The target was the PD(D/E)XK endonuclease domain-containing protein from Acidilobus sp. 7A.

Target sequence: MEMTAARLATEYLVKMGYSVVMKYRRGPGPYDMVVSKDCERYTVEVKGRRVPKGRWDERLCMSISFTENEVQYLDSRRYRHIICIVYIGDEGQREVNCVTPDEFEKRWKRVHDVNAEREGRHVFRSRGCGREAVNLDE

Starting minibinder sequence: PMTAREKAIFDAGIDARIILQELEKRLPGNPEVARFYRLNMRLSKPNVPDAEGEAAVAELRAIARRLA

The two are predicted to dock like this:
Amino acid sequence: MEMTAARLATEYLVKMGYSVVMKYRRGPGPYDMVVSKDCERYTVEVKGRRVPKGRWDERLCMSISFTENEVQYLDSRRYRHIICIVYIGDEGQREVNCVTPDEFEKRWKRVHDVNAEREGRHVFRSRGCGREAVNLDE
Amino acid sequence: PMTAREKAIFDAGIDARIILQELEKRLPGNPEVARFYRLNMRLSKPNVPDAEGEAAVAELRAIARRLA
Repeated sequence: MEMTAARLATEYLVKMGYSVVMKYRRGPGPYDMVVSKDCERYTVEVKGRRVPKGRWDERLCMSISFTENEVQYLDSRRYRHIICIVYIGDEGQREVNCVTPDEFEKRWKRVHDVNAEREGRHVFRSRGCGREAVNLDE
Repeated sequence: PMTAREKAIFDAGIDARIILQELEKRLPGNPEVARFYRLNMRLSKPNVPDAEGEAAVAELRAIARRLA
């Protein structure tokens, strides 16, 4: 799952004009890779979520969790950071959302989750959860 | 946006991470490589004070020179 999500995020970022500077092996660190665009470097965190068969339309209600170290990148002004949220459906669906911390906070909100807080995790849910997109053809 | 000082520390941390991969391959188990790793991990955190970051960068560069 993590390898597939990282590959999809990489493909998306390359398509958007980024070059991969480095991918990190598993180990300590609150990000998964470094990319560059226009002579600027960015750290990238990838969060992948598997979407079970028949549940693709519910993907926005799935929680995204961050460790304490990872969540600090959402608030830091001393870092250029990208968060890629990757949904991978069991029926072959795929969606990649690579956003800045500011964009992430506009589209995701922190959710109180007693079990996650007990485990030191910070949980977020898409603000689109529970709202069905309406295609308004005009 | 990052100040010039912050950018220099951020970029040096990325450069050090690249060097660390080579050092771990060439000198596995070397205690100075272990220290280089620890300093680099400290620089990976986003809220390191600038003076601490600069000191860590200077030490990383000194270790890299010794192990070149």

Binding was never measured, and every structure and outcome described here was a computer prediction.

## Design 1: Q21I/D50R

Q21I/D50R scored about level with the starting binder. In the binder's first helix, Q21 had rested against target M22, and isoleucine kept that contact while also reaching target Y24. In the third helix, D50 had formed a salt bridge with target R78, whereas arginine found no lasting partner. A hydrophobic gain may have offset an electrostatic loss, or neither may have mattered much. The starting sequence remained the working design.

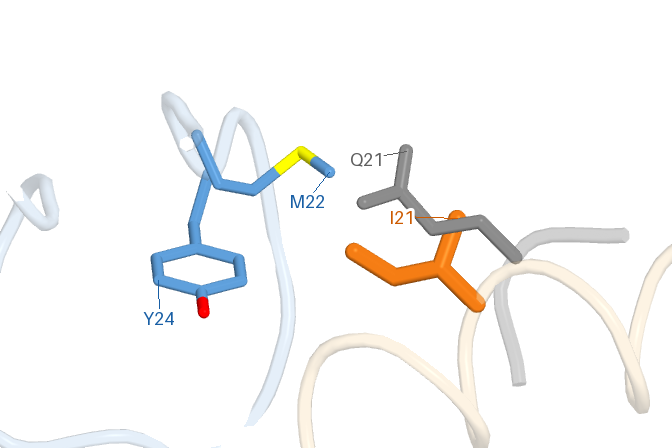
Q21I beside target M22 and Y24, with the old side chain in gray, the new one in orange and target residues in blue. Here and below, any dashes link polar atoms that lie close in one sampled model; some don't hold up in repeat predictions, and the text doesn't count them.

## Design 2: E6D/K7I

Computed binding fell sharply with E6D/K7I. Binder E6, in the first helix, had lain against target R78 and paired with its charge, while K7 only grazed target E40 and R80. The model could not place the variant reliably, so its contacts were unknown. Aspartate's shorter reach may have broken the salt bridge, but the isoleucine could also have been responsible. Neither was kept.

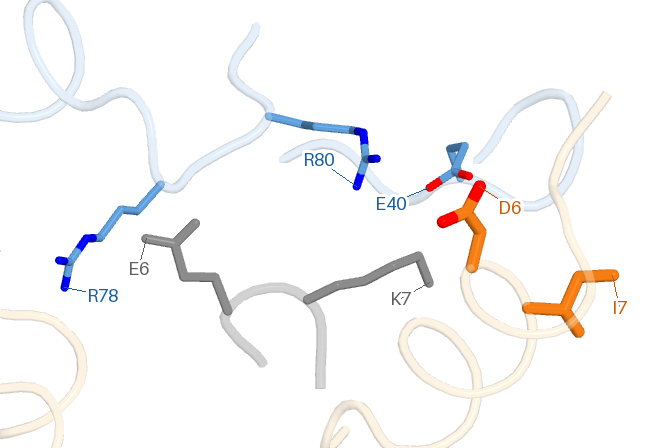
E6D/K7I laid onto the earlier design's pose, near target E40, R78 and R80.

## Design 3: K7E/R17M

K7E/R17M scored above the working design. Reversing the charge at binder position 7 turned a glancing approach into a salt bridge with target R80. Farther along the first helix, R17 had touched target Y24 alone, whereas methionine settled among target M22, Y24 and Y31. A flexible, nonpolar side chain plausibly suited this sulfur-containing and aromatic patch better than a charged one. Either substitution could have supplied the gain, and both entered the working design.

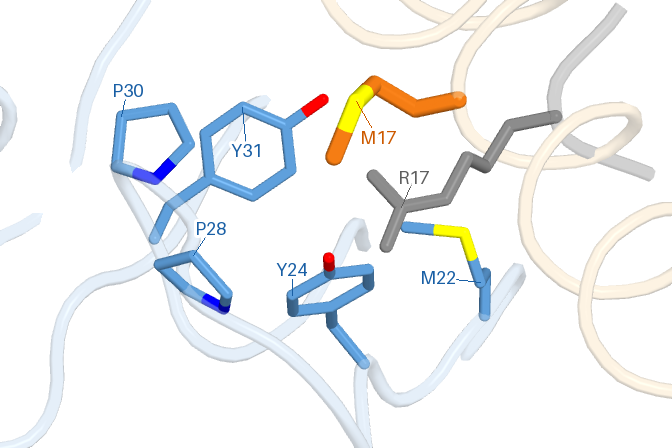
R17M among target M22, Y24, P28, P30 and Y31.

## Design 4: I19E/V57I

By the model, I19E/V57I made the binder more likely to bind. Position 19 in its first helix and position 57 in its third had no persistent contact with the target before or after, so the contacts did not explain the result. An effect on the binder's own fold was possible. Both substitutions were carried forward.

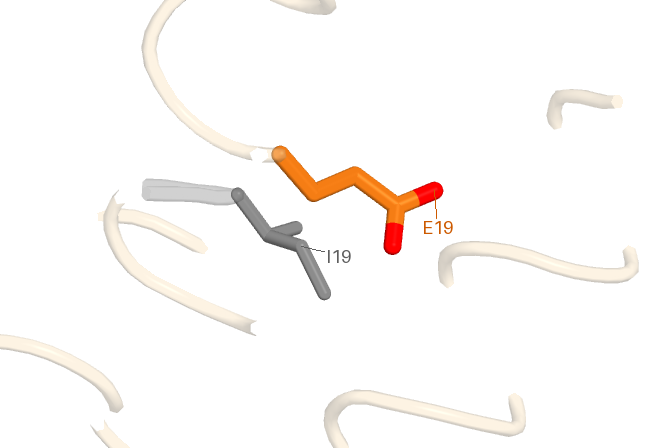
I19E, with no target residue close enough to be drawn.

## Design 5: I14V/D15R

I14V/D15R scored far below the working design. Binder I14 had pressed against target V34 and R41, and its neighbor D15 had formed a salt bridge with that same arginine. No dependable pose emerged for the variant. Valine offered less nonpolar surface, and arginine put a positive charge where a negative one had faced target R41. Either could have unsettled this part of the first helix, and the pair was dropped.

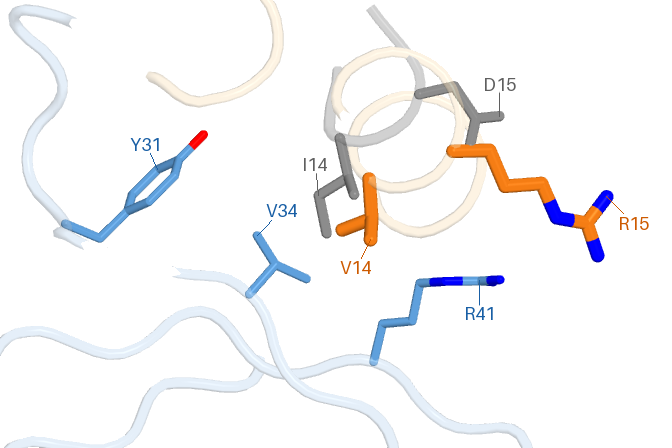
I14V/D15R with target Y31, V34 and R41.

## Design 6: G53K

With G53K alone, computed binding went up. Glycine at this position in the binder's third helix had made no regular contact, but lysine reached across to hydrogen-bond with target Y79. Nearby, the backbone of binder L43 gained a hydrogen bond to target Y79, binder K45 bonded to target N69, and binder P46 met target S76.

The lysine also came close to the like charge of target R78. The new contacts apparently outweighed any repulsion, and replacing glycine may have steadied the helix as well. G53K joined the working design.

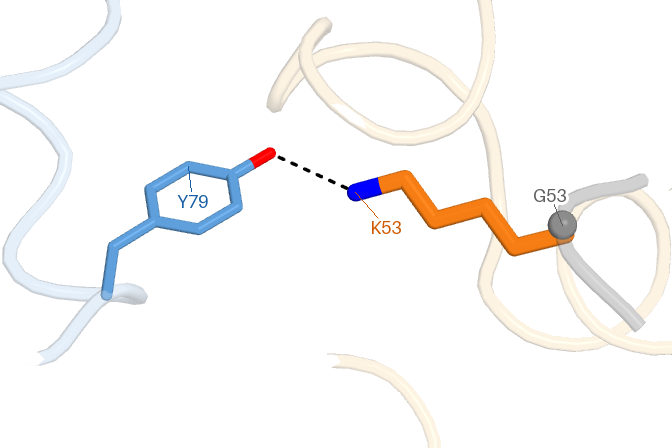
G53K next to target Y79.

## Design 7: D50E

The conservative substitution D50E sent computed binding steeply down. Glutamate kept the charge of binder D50 but lost its salt bridge with target R78, and the hydrogen bonds from binder L43 and K45 disappeared too. The extra methylene probably misplaced the carboxylate.

D50R had been tolerated in design 1, but alongside Q21I and before G53K. One reading was that the aspartate mattered more once binder K53 sat near target R78. D50 stayed.

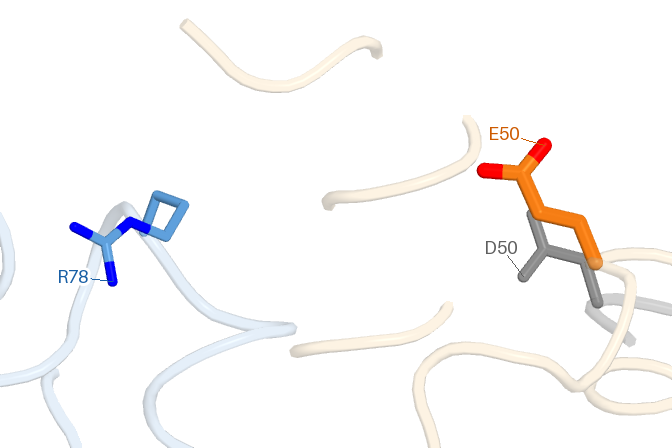
D50E with target R78.

## Design 8: L43W

L43W left the binder much less likely to bind, by the model. Leucine, in the second helix, had bonded to target Y79 through its backbone, whereas tryptophan merely brushed target Y31 and Y79. Binder M17 lost target P28 and Y31, and binder L20 lost target Y24. The bulky ring seemed to disturb the surrounding fit, at a cost that a new salt bridge between binder E24 and target R26 did not repay. Leucine was retained.

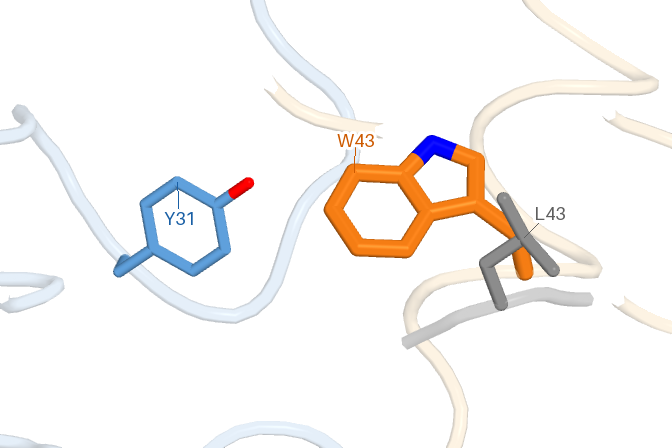
L43W beside target Y31.

## Design 9: S44I/D50Q

The score for S44I/D50Q was far below that of the working design. Binder S44, in the second helix, had sat against target P30 and Y73, and isoleucine kept both while adding target N69. Neutral glutamine at position 50, however, gave up the salt bridge with target R78, and binder M17 and L20 lost some of their nonpolar contacts. Since D50E alone had been very costly, the loss of aspartate may have sufficed, leaving the effect of S44I uncertain. Both were discarded.

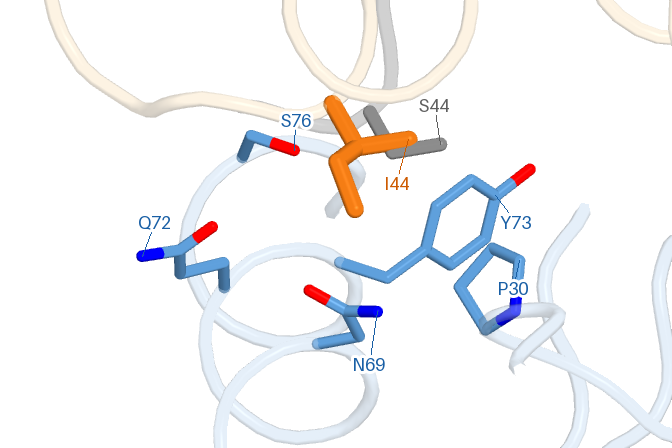
S44I with target P30, N69, Q72, Y73 and S76, the old binder laid onto the new pose.

## Design 10: S44Q/D50Y

Computed binding also dropped heavily for S44Q/D50Y. Glutamine at binder position 44 held on to target P30 but not Y73, and tyrosine at position 50 made no sustained contact in place of the bridge to target R78. Binder L20 again came away from target Y24 and P28. The result fitted a need for D50 in this background, without showing whether serine itself was needed. The working design was unchanged.

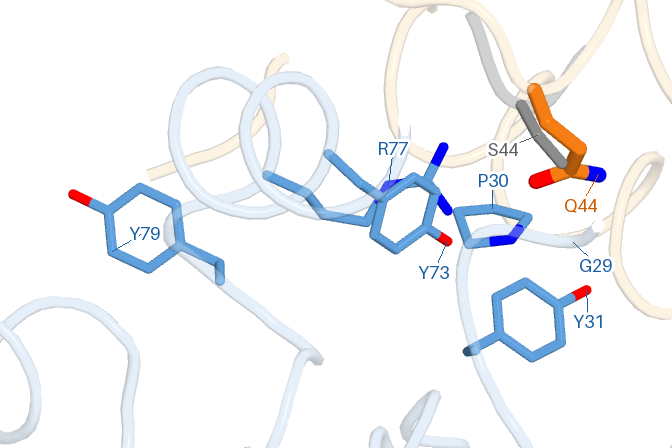
S44Q amid target G29, P30, Y31, Y73 and Y79.

## Design 11: F10D/Q21D

F10D/Q21D scored far lower than the working design. Binder F10, in the first helix, had nestled against target T43, Y79 and R80. Binder Q21 had lain on target M22 and Y24 and bonded to the backbone of target K23. In the variant the pose shifted, with D10 pairing with target R78 and D21 with target R25, while binder E6 and D11 lost their bridges to target R78 and R41. New charge pairs were apparently a poor exchange for the original packing, and neither aspartate was kept.

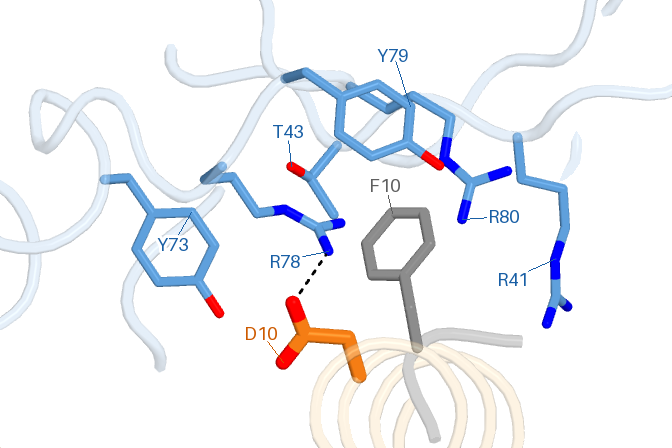
F10D with target R41, T43, R78, Y79 and R80.

## Design 12: P46R

By the model, binding became far less likely with P46R. Proline, in the loop after the binder's second helix, had fitted against target Q72, S76 and Y79. Arginine only skimmed target Q72 and R78, and more distant contacts from binder L20 and Q21 were lost. Proline probably provided both a compact surface and a rigid loop, which a long, flexible cation near target R78 could not. P46 stayed.

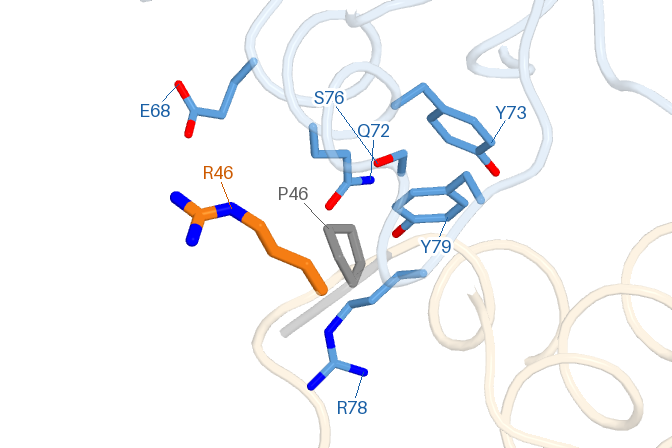
P46R near target Q72, Y73, S76, R78 and Y79.

## Design 13: N47F

N47F brought computed binding down. The binder's loop asparagine had no stable target contact, while phenylalanine leaned against target Q72, so the contacts alone did not account for the decline. Asparagine may have suited the loop's shape, or the ring may have been left too exposed. The substitution was set aside.

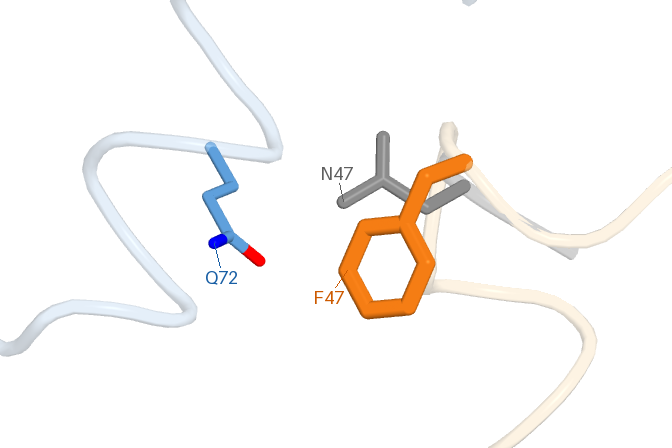
N47F beside target Q72.

## Design 14: F10Y/Y37I

F10Y/Y37I scored well below the working design. Tyrosine at binder position 10 preserved the packing against target T43, Y79 and R80 and added hydrogen bonds to T43 and R80. In the second helix, binder Y37 had covered target G27 and P28 and bonded to the backbone of target R26, but isoleucine retained only P28. That lost grip on the target loop was a plausible cause of the large drop, though a poorly accommodated hydroxyl at position 10 could not be excluded. Neither substitution was adopted.

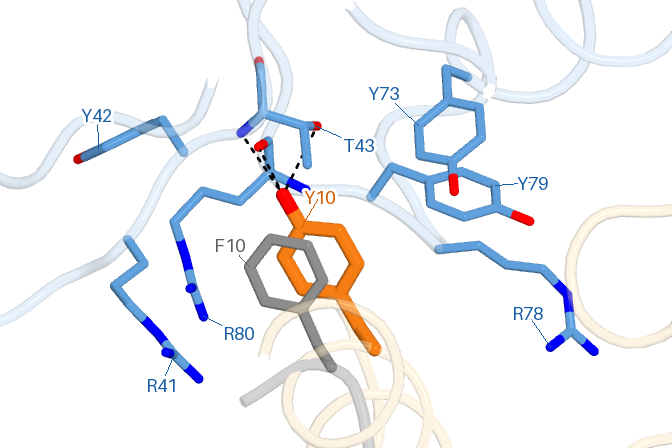
F10Y with target R41, Y42, T43, Y79 and R80.

## Design 15: I18L

Computed binding was essentially unchanged by I18L. Isoleucine in the binder's first helix had touched target M22, and leucine touched both V21 and M22. This nonpolar spot seemed to accept either shape, with no evident reward for the added contact. The working design kept I18.

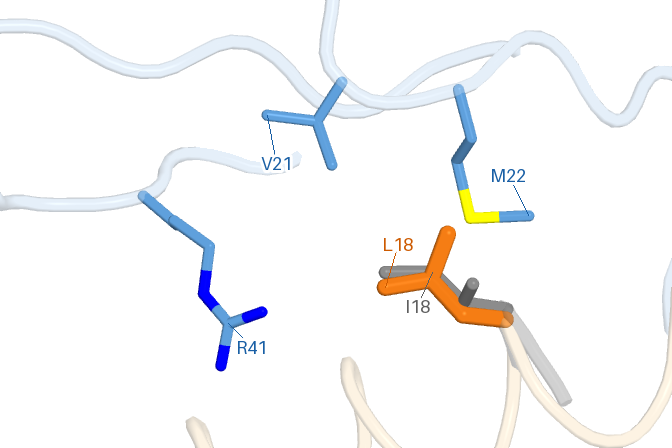
I18L with target V21, M22 and R41.

## Design 16: I14P/D15E

I14P/D15E caused a large fall in computed binding. The model gave no trustworthy placement, so nothing could be said of what replaced the contacts of binder I14 with target V34 and R41, or of binder D15 with R41. Proline lacks the backbone hydrogen that a helix needs and may have distorted the first helix. Glutamate preserved the charge but changed its reach. Their effects could not be separated, and both were dropped.

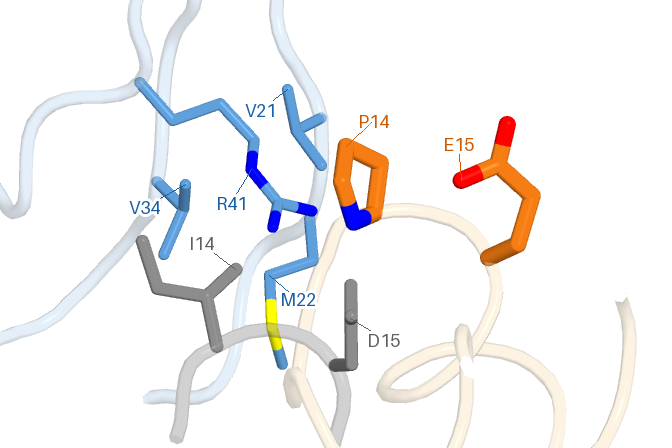
I14P/D15E laid onto the earlier design's pose, near target V21, M22, V34 and R41.

## Design 17: F10V/L43F

The model rated F10V/L43F much less likely to bind. Valine at binder position 10 hardly reached target R80 and no longer met T43 or Y79. Phenylalanine at position 43 lost the backbone hydrogen bond to target Y79, and the bridge from binder E6 to target R78 also went. Valine was probably too small, while the ring at position 43 may have been too bulky, as tryptophan had seemed to be. The pair was not kept.

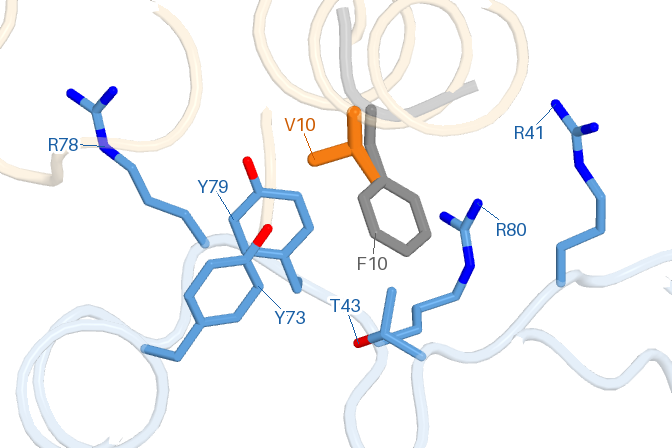
F10V with target R41, T43, Y73, Y79 and R80.

## Design 18: F10L/N40S

F10L/N40S came in far below the working design. Leucine at binder position 10 still met target R80 but not T43 or Y79, suggesting that it could not replace the broad face of a ring. In the second helix, binder N40 had rested on target P28, and the shorter serine lost that contact. Binder M17 and L20 lost packing as well. Either substitution might have caused the decline, and neither was retained.

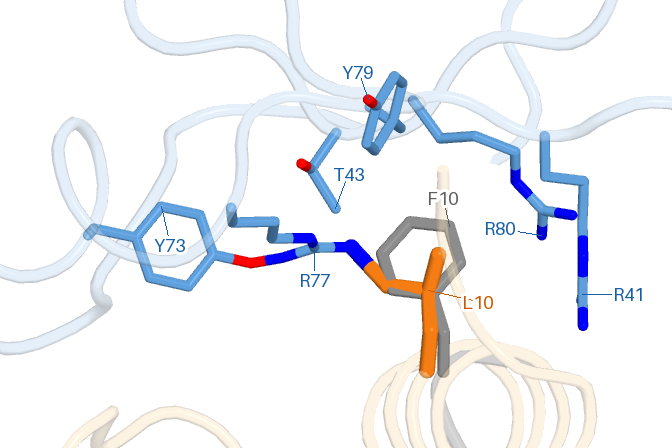
F10L with target R41, T43, Y73, Y79 and R80.

## What the predictions favored

The best design overall was design 6, carrying K7E/R17M/I19E/G53K/V57I. It scored far above the starting binder, and its interface was predicted with confidence.

Final sequence: PMTAREEAIFDAGIDAMIELQELEKRLPGNPEVARFYRLNMRLSKPNVPDAEKEAAIAELRAIARRLA

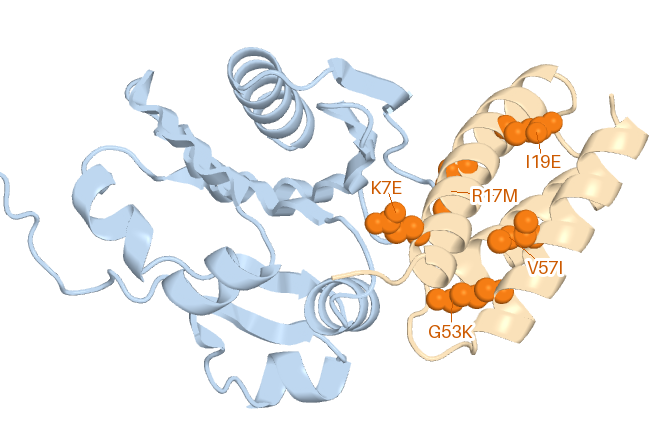
The whole final complex, with the target in pale blue, the binder in pale orange and side chains that differ from the start as orange spheres.

The predictions favored acidic binder residues facing the target's arginines: E6 and D50 at R78, E7 at R80, and D11 and D15 at R41. Length counted as well as charge, since glutamate could not replace D50 once K53 was present. That lysine, bonded to target Y79, was favored despite its positive neighbor.

Nonpolar packing carried much of the remaining interface. The model preferred phenylalanine at binder position 10, against target T43, Y79 and R80, and isoleucine at 14, against target V34 and R41, although both were only ever changed in pairs. Binder M17, L20 and Q21 covered the patch around target M22, Y24 and P28, where position 18 accepted isoleucine or leucine. Binder Y37 and N40 held the target loop at P28, while L43, S44 and a rigid P46 fitted around target Y73 and Y79.

The predictions argued against aromatic bulk at binder positions 43 and 47, arginine at 46, and designs with a smaller residue at 10 or a proline in the middle of the first helix. They favored preserving the overall fit over adding an isolated contact, especially when that contact came at the expense of packing against target Y24 and P28.